Mutations in a minibinder designed against an Archaeoglobales PilT protein domain protein

The binder covered a largely helical surface of its target, the PilT protein domain protein from Archaeoglobales, where leucine, isoleucine and phenylalanine side chains lay among polar and charged residues. All structures and binding effects described here were computed, and none was measured.

Target sequence: MAVLDTSVIIEIARGNRKALNAVLSEDNYFYITSITWFEIKVGAPKLAELNLVDSLECLSFDRKSADVAAEIYIKLKKDGKMVSLKDLFIGAICISNKEKLITMDSDFEILRDFGLEVVFIKQ

Starting binder, 67 residues: RLAWVTARVRRGEIVESEPVALAGSPAPRRPLSRRALRRVRRIARRAGLLEEEDPTFVVSVDVDDDD

The two are predicted to dock like this:
Amino acid sequence: MAVLDTSVIIEIARGNRKALNAVLSEDNYFYITSITWFEIKVGAPKLAELNLVDSLECLSFDRKSADVAAEIYIKLKKDGKMVSLKDLFIGAICISNKEKLITMDSDFEILRDFGLEVVFIKQ
Amino acid sequence: RLAWVTARVRRGEIVESEPVALAGSPAPRRPLSRRALRRVRRIARRAGLLEEEDPTFVVSVDVDDDD
Repeated sequence: MAVLDTSVIIEIARGNRKALNAVLSEDNYFYITSITWFEIKVGAPKLAELNLVDSLECLSFDRKSADVAAEIYIKLKKDGKMVSLKDLFIGAICISNKEKLITMDSDFEILRDFGLEVVFIKQ
Repeated sequence: RLAWVTARVRRGEIVESEPVALAGSPAPRRPLSRRALRRVRRIARRAGLLEEEDPTFVVSVDVDDDD
């Protein structure tokens, strides 16, 4: 099982066969996060019509995930490092649920230090 | 149940449609039903894809037909 981030969902929806094949070679059961749900519904409403996010089980940004995110945020700030809140929250959901993340966004690399299992795929 | 379908449009028509096999989803063993194809076309229209030049896309549609 694996979590698909926003970048991957967008490319699959747009018919990127390399992205689809890479995702299917990695796993065959997928989640999204509530953060990705929000991003697609707000930022890509025509892609939301394709119902990909509606068809996937959605992992919530819950109290456990918020605790993980807060711990990471404090450590990154202490080290003078940055990650967007959306990437932090997605990563924290994955870590708290012990699920790997499939993404095209190299910004997730820094979250490996905090227990994120991430698979990077190309566009 | 919802399944992913890869699709291609040409000149406003769905010319290719293939289901994607996912765990926990029913994978059609046959070509998609006419109802499923109508759902694919309807969704592609709403998304503005029938107006594009030769787009490909992936859509999630109900593939369970009760009759």

In the starting model, the binder's first strand placed Trp4 against target Ile12, Leu20, Leu52 and Leu56, with a hydrogen bond to Ser55. Its third strand, a loop and a helix supplied further contacts. Each mutant was made from and compared with the baseline, the best design at that point. Mutations were carried forward only where stated.

The first mutant combined A47E and V58I. Binder Ala47, in the helix, had grazed target Lys46, Glu49 and Leu50, while Val58, in the third strand, had contacted target Ile12 and Leu52 and shared a backbone hydrogen bond with Ala13. The mutant was predicted to bind far worse and gave no reliable complex. A carboxylate near Glu49 or a poorly fitting isoleucine could have been responsible.

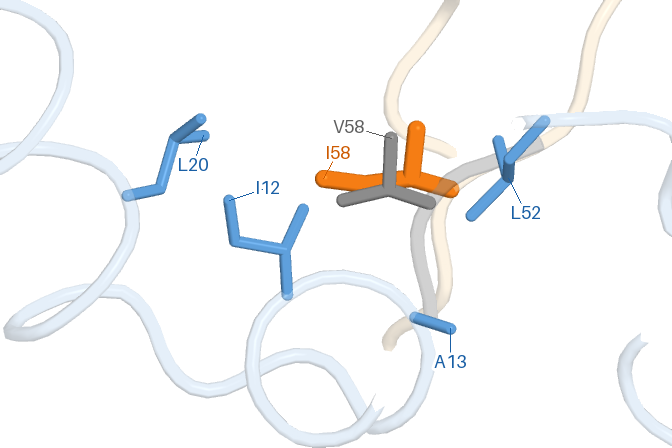
V58I is shown with the old side chain in gray, the new one in orange, and target Ile12, Ala13, Leu20 and Leu52 in blue. The close-ups each come from a single predicted structure, whose polar contacts are dashed; the text follows the consensus of the predictions, so the two can differ.

S60Q lengthened a third-strand serine that lay against target Asn51 and Leu52 and bonded backbone to backbone with Leu50. Predicted binding was worse. Gln60 kept that bond and added hydrogen bonds to target Ser55 and the Asn51 backbone, but left Leu52. Binder Trp4 gained a bond to the Leu52 backbone while losing Ser55 and Leu56, and binder Leu2 also lost Ser55. The glutamine may have formed its bonds at its neighbours' expense.

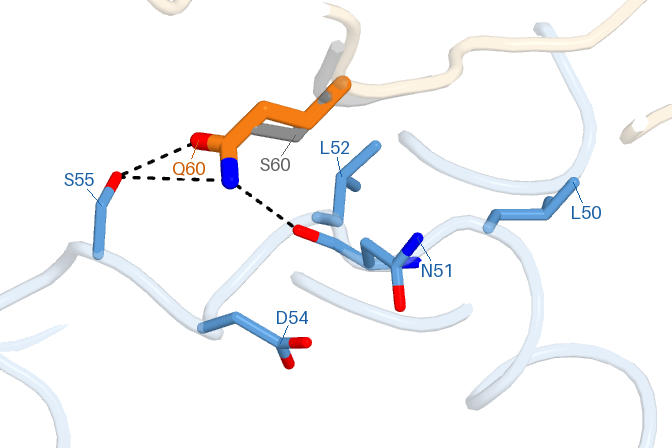
S60Q is shown with target Leu50, Asn51, Leu52, Asp54 and Ser55.

L22D replaced a loop leucine resting on target Phe30. This design was predicted to bind far worse, and its placement became uncertain. A short, charged side chain was probably a poor cover for the nonpolar ring.

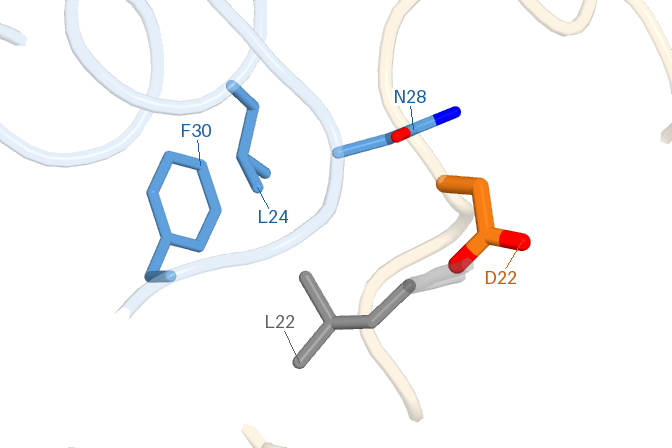
L22D is shown beside target Leu24, Asn28 and Phe30.

A23S added a hydroxyl to the adjacent loop residue, which touched target Asn28 and shared a backbone hydrogen bond with it. Predicted binding hardly changed. Ser23 lost the packing but kept the bond, suggesting that the packing contributed little.

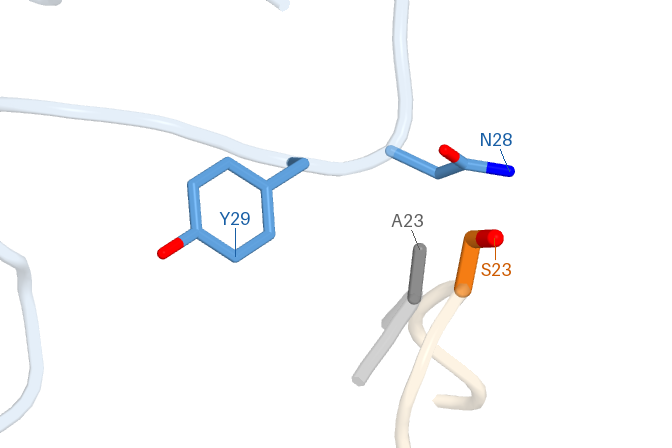
A23S is shown with target Asn28 and Tyr29.

L2Q put an amide in place of a first-strand leucine that touched target Ser55. The mutant was predicted to bind better and became the baseline. Gln2 had no persistent target contact, so the gain had no direct explanation at the interface.

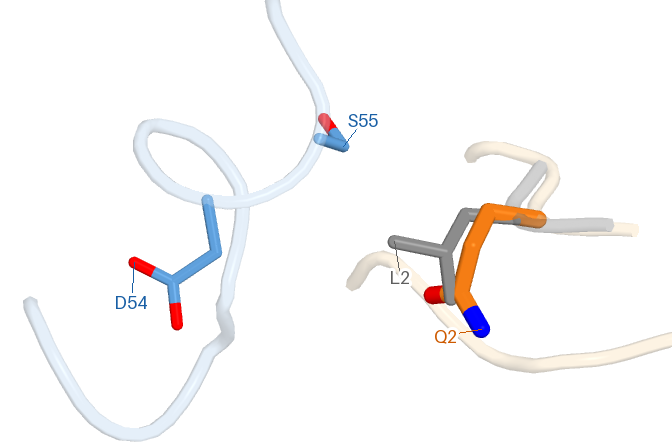
L2Q is shown near target Asp54 and Ser55.

S60A removed the hydroxyl from the serine beside target Leu50, Asn51 and Leu52. The design was predicted to bind about as well as the baseline. Ala60 preserved the contacts and added a hydrogen bond from its backbone to Asn51, so the hydroxyl appeared dispensable.

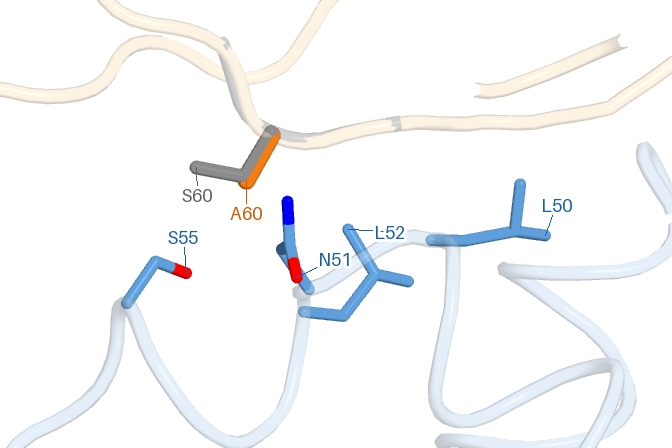
S60A is shown with target Leu50, Asn51, Leu52 and Ser55.

V58L enlarged the valine lying against target Ile12 and Leu52. Computed binding stayed about the same. Leu58 also reached target Leu20, while the backbone of binder Arg46 lost a hydrogen bond to target Lys46. The site seemed to have room for leucine without rewarding it.

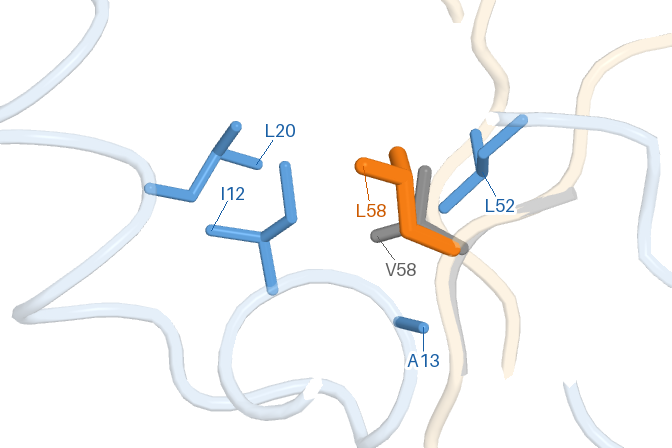
V58L is shown among target Ile12, Ala13, Leu20 and Leu52.

T6D and T56Q together altered the first and third strands, where binder Thr6 had lightly brushed target Arg17 and Leu20, and Thr56 had brushed target Arg14 and Gly15. Predicted binding was far worse, with no dependable bound arrangement. Such faint contacts did not explain the loss, and neither mutation could be singled out.

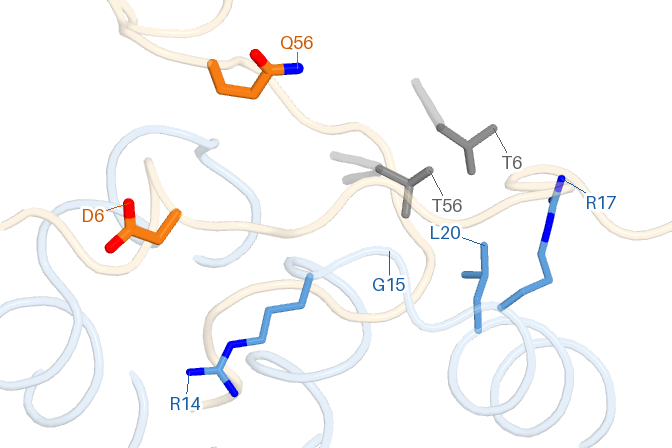
T6D and T56Q are superimposed on the baseline pose, with target Arg14, Gly15, Arg17 and Leu20.

R46W exchanged the helix arginine whose backbone bonded to target Lys46. The mutant was predicted to bind far worse and could not be placed with confidence. A rigid indole may have suited the charged edge around target Lys46 and Glu49 less well than a flexible, positive side chain.

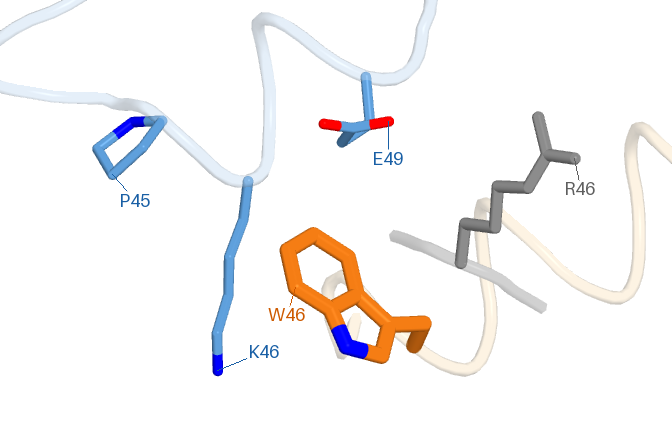
R46W is shown beside target Pro45, Lys46 and Glu49.

V59A and S60A trimmed consecutive third-strand residues, the valine touching target Leu50 and the serine adjoining Leu50, Asn51 and Leu52. Better binding was predicted, and both mutations entered the baseline. The alanines kept those contacts, and the Ala60 backbone bonded to Asn51. Binder Gln2, Arg46 and Ala47 now met target Ser55, Glu49 and Leu50, respectively, although Arg46 lost its bond to Lys46. Because S60A alone had been neutral, V59A was implicated, alone or through the pairing. A smaller side chain may have let the helix settle closer.

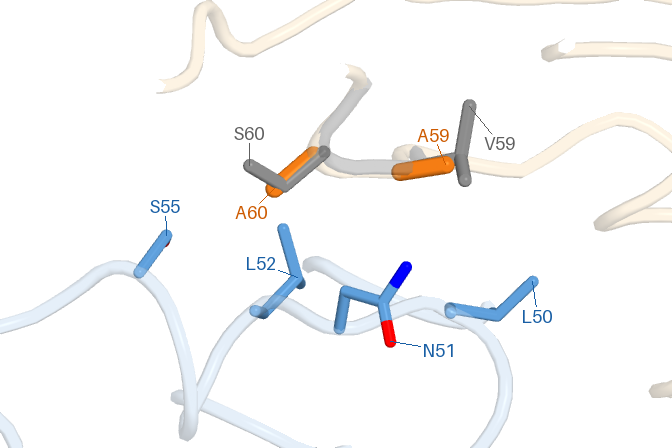
V59A and S60A are shown with target Leu50, Asn51, Leu52 and Ser55.

Q2L and V58L were then combined, replacing the glutamine against target Ser55 and the valine against Ile12 and Leu52. Predicted binding was essentially unchanged. Binder Leu2 touched target Asp54 as well as Ser55, and Leu58 again reached target Leu20, but the broader contact brought no evident benefit.

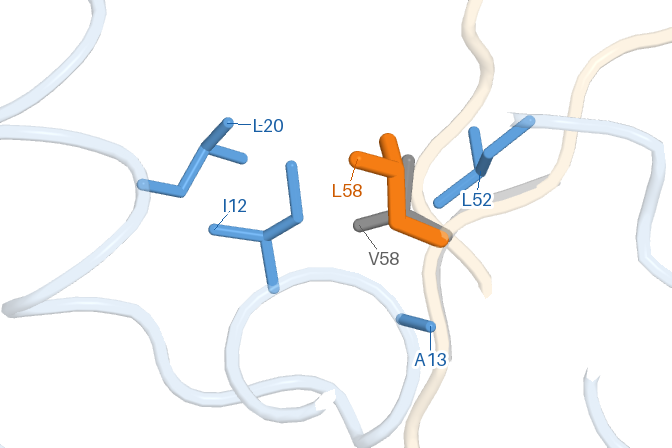
V58L is shown with target Ile12, Ala13, Leu20 and Leu52.

F57L and A60K changed a third-strand phenylalanine resting on target Leu50 and the alanine tucked against Asn51 and Leu52. This pair was predicted to bind far worse, and no credible complex emerged. Loss of the ring, crowding by lysine, or both could have contributed; crowding would agree with the earlier S60Q result.

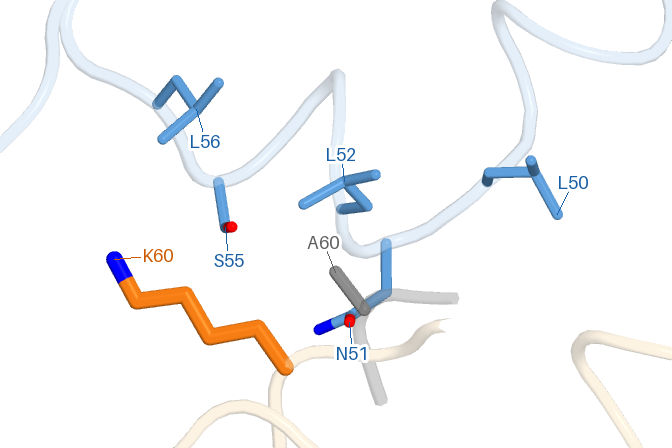
A60K is shown with target Leu50, Asn51, Leu52, Ser55 and Leu56.

A23F introduced a ring at the loop alanine, which by then touched target Tyr29 as well as Asn28. Predicted binding fell sharply, leaving the binder's position unresolved. Since serine had been tolerated, bulk probably prevented the close approach needed for the backbone bond to Asn28.

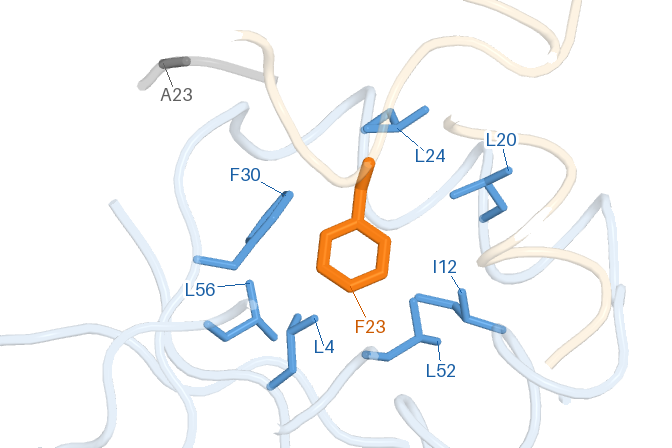
A23F is superimposed on the baseline pose, with target Leu4, Ile12, Leu20, Leu24, Phe30, Leu52 and Leu56.

Q2M substituted methionine for the glutamine next to target Ser55. It made little difference to predicted binding. Met2 contacted both Asn51 and Ser55 of the target, and this position now seemed tolerant of polar and nonpolar residues alike.

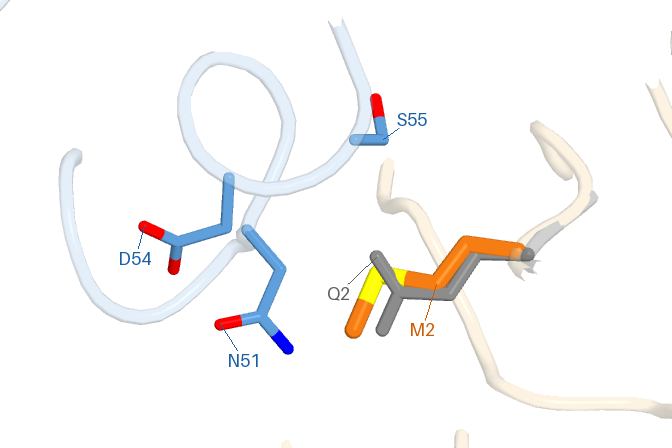
Q2M is shown near target Asn51, Asp54 and Ser55.

P28L altered a binder loop proline that had no lasting contact with the target. The mutant was predicted to bind better and was adopted as the baseline. Leu28 made no stable contact either, but binder Val20 gained one with target Leu20. Removing the proline's backbone constraint may have let the loop adjust, although the contacts did not establish this.

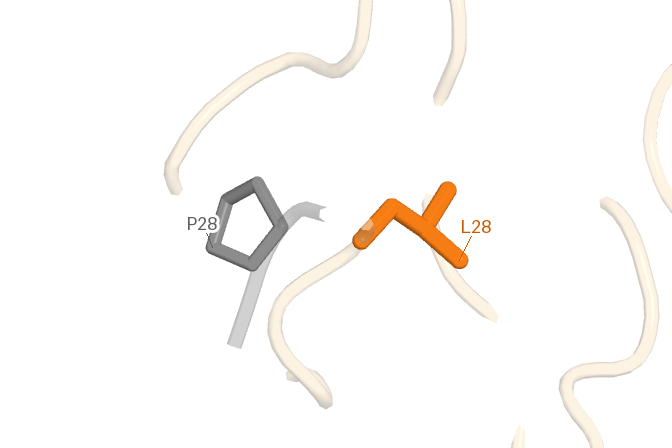
P28L is shown with no target residue close enough to be drawn.

V20I and V58L enlarged the loop valine on target Leu20 and Leu24 and the strand valine on Ile12 and Leu52. Binding was predicted to be similar to the baseline. Binder Ile20 kept only Leu24, Leu58 picked up Leu20, and binder Glu18 formed a salt bridge with target Arg17. The gains and losses may have offset each other.

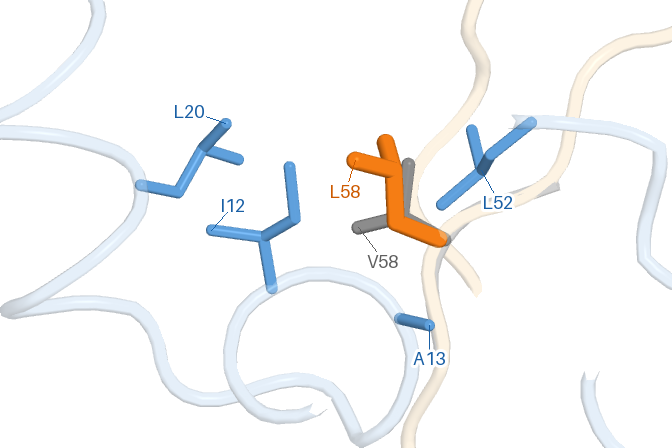
V58L is shown beside target Ile12, Ala13, Leu20 and Leu52.

V58A shortened the valine that contacted target Ile12 and Leu52 and bonded to the Ala13 backbone. Far worse binding was predicted, without a trustworthy pose. Alanine offers the same backbone groups, so the likely cause was an underfilled hydrophobic site.

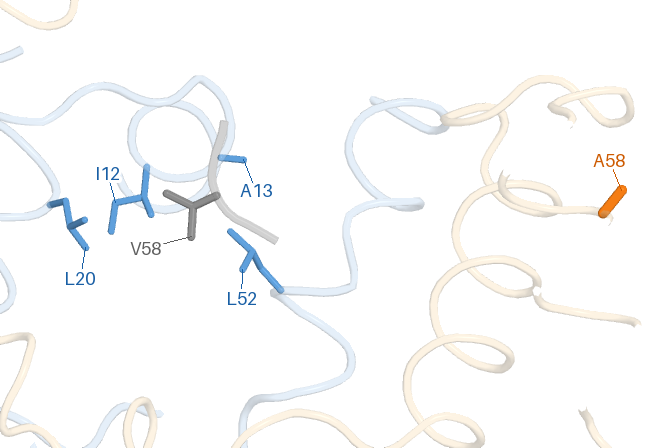
V58A is superimposed on the baseline pose, with target Ile12, Ala13, Leu20 and Leu52.

V20I was also paired with A47Y, changing the valine on target Leu20 and Leu24 and the helix alanine on Leu50. The mutant was predicted to bind far worse. Binder Ile20 kept the valine's contacts, but Tyr47 lay against Glu49 instead of Leu50, while binder Arg46 lost Glu49 and Phe57 lost Leu50. These shifts, and the earlier tolerance of V20I alongside V58L, suggested crowding by tyrosine, though it was not tested alone.

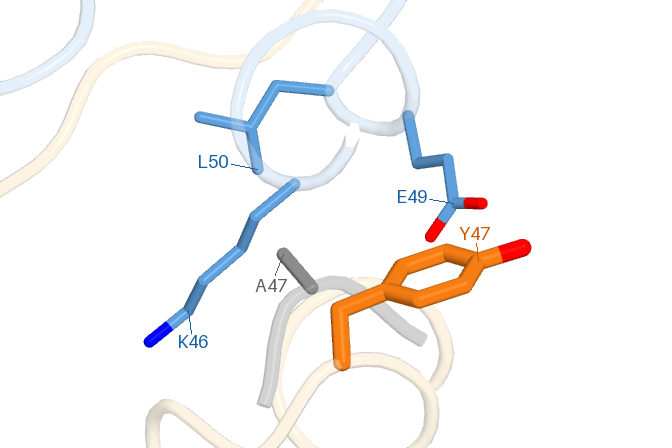
A47Y is shown with target Lys46, Glu49 and Leu50.

The best design overall carried L2Q, P28L, V59A and S60A. It was predicted to bind far better than the starting binder, and its interface was modelled with confidence.

Final binder: RQAWVTARVRRGEIVESEPVALAGSPALRRPLSRRALRRVRRIARRAGLLEEEDPTFVAAVDVDDDD

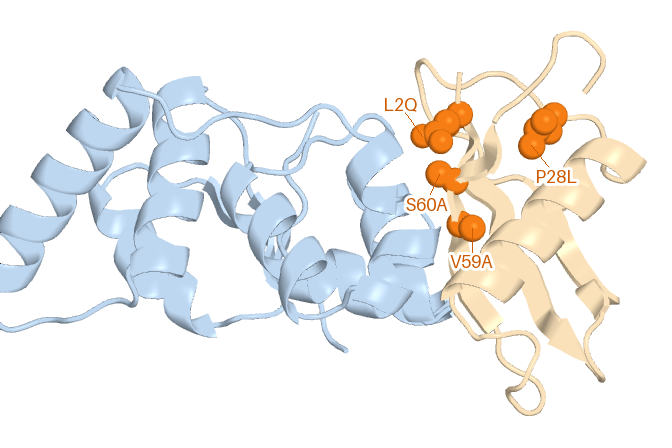
The final complex is shown with the target in pale blue, the binder in pale orange and the mutated side chains as orange spheres.

The predictions favored hydrophobic cover of target Ile12, Leu20, Leu24 and Leu52 by binder Trp4, Val20 and Val58. Position 58 accepted leucine but not alanine, and Trp4 was never varied. Target Phe30 was better served by leucine than aspartate at binder position 22. Around target Leu50, the preferred arrangement combined binder Ile43 and Phe57 with alanines at 47 and 59, flanked by Arg46 against target Glu49.

Backbone hydrogen bonds joined binder positions 23, 58 and 60 to target Asn28, Ala13 and Leu50, with alanine or serine favored at 23 and 60. At the periphery, binder position 2 accepted several residues, and leucine was preferred to proline at 28. The predictions argued against aromatic bulk at binder positions 23 and 46, long side chains at 60 and, on evidence from paired mutations only, large or acidic residues at 47 and the combination of T6D with T56Q.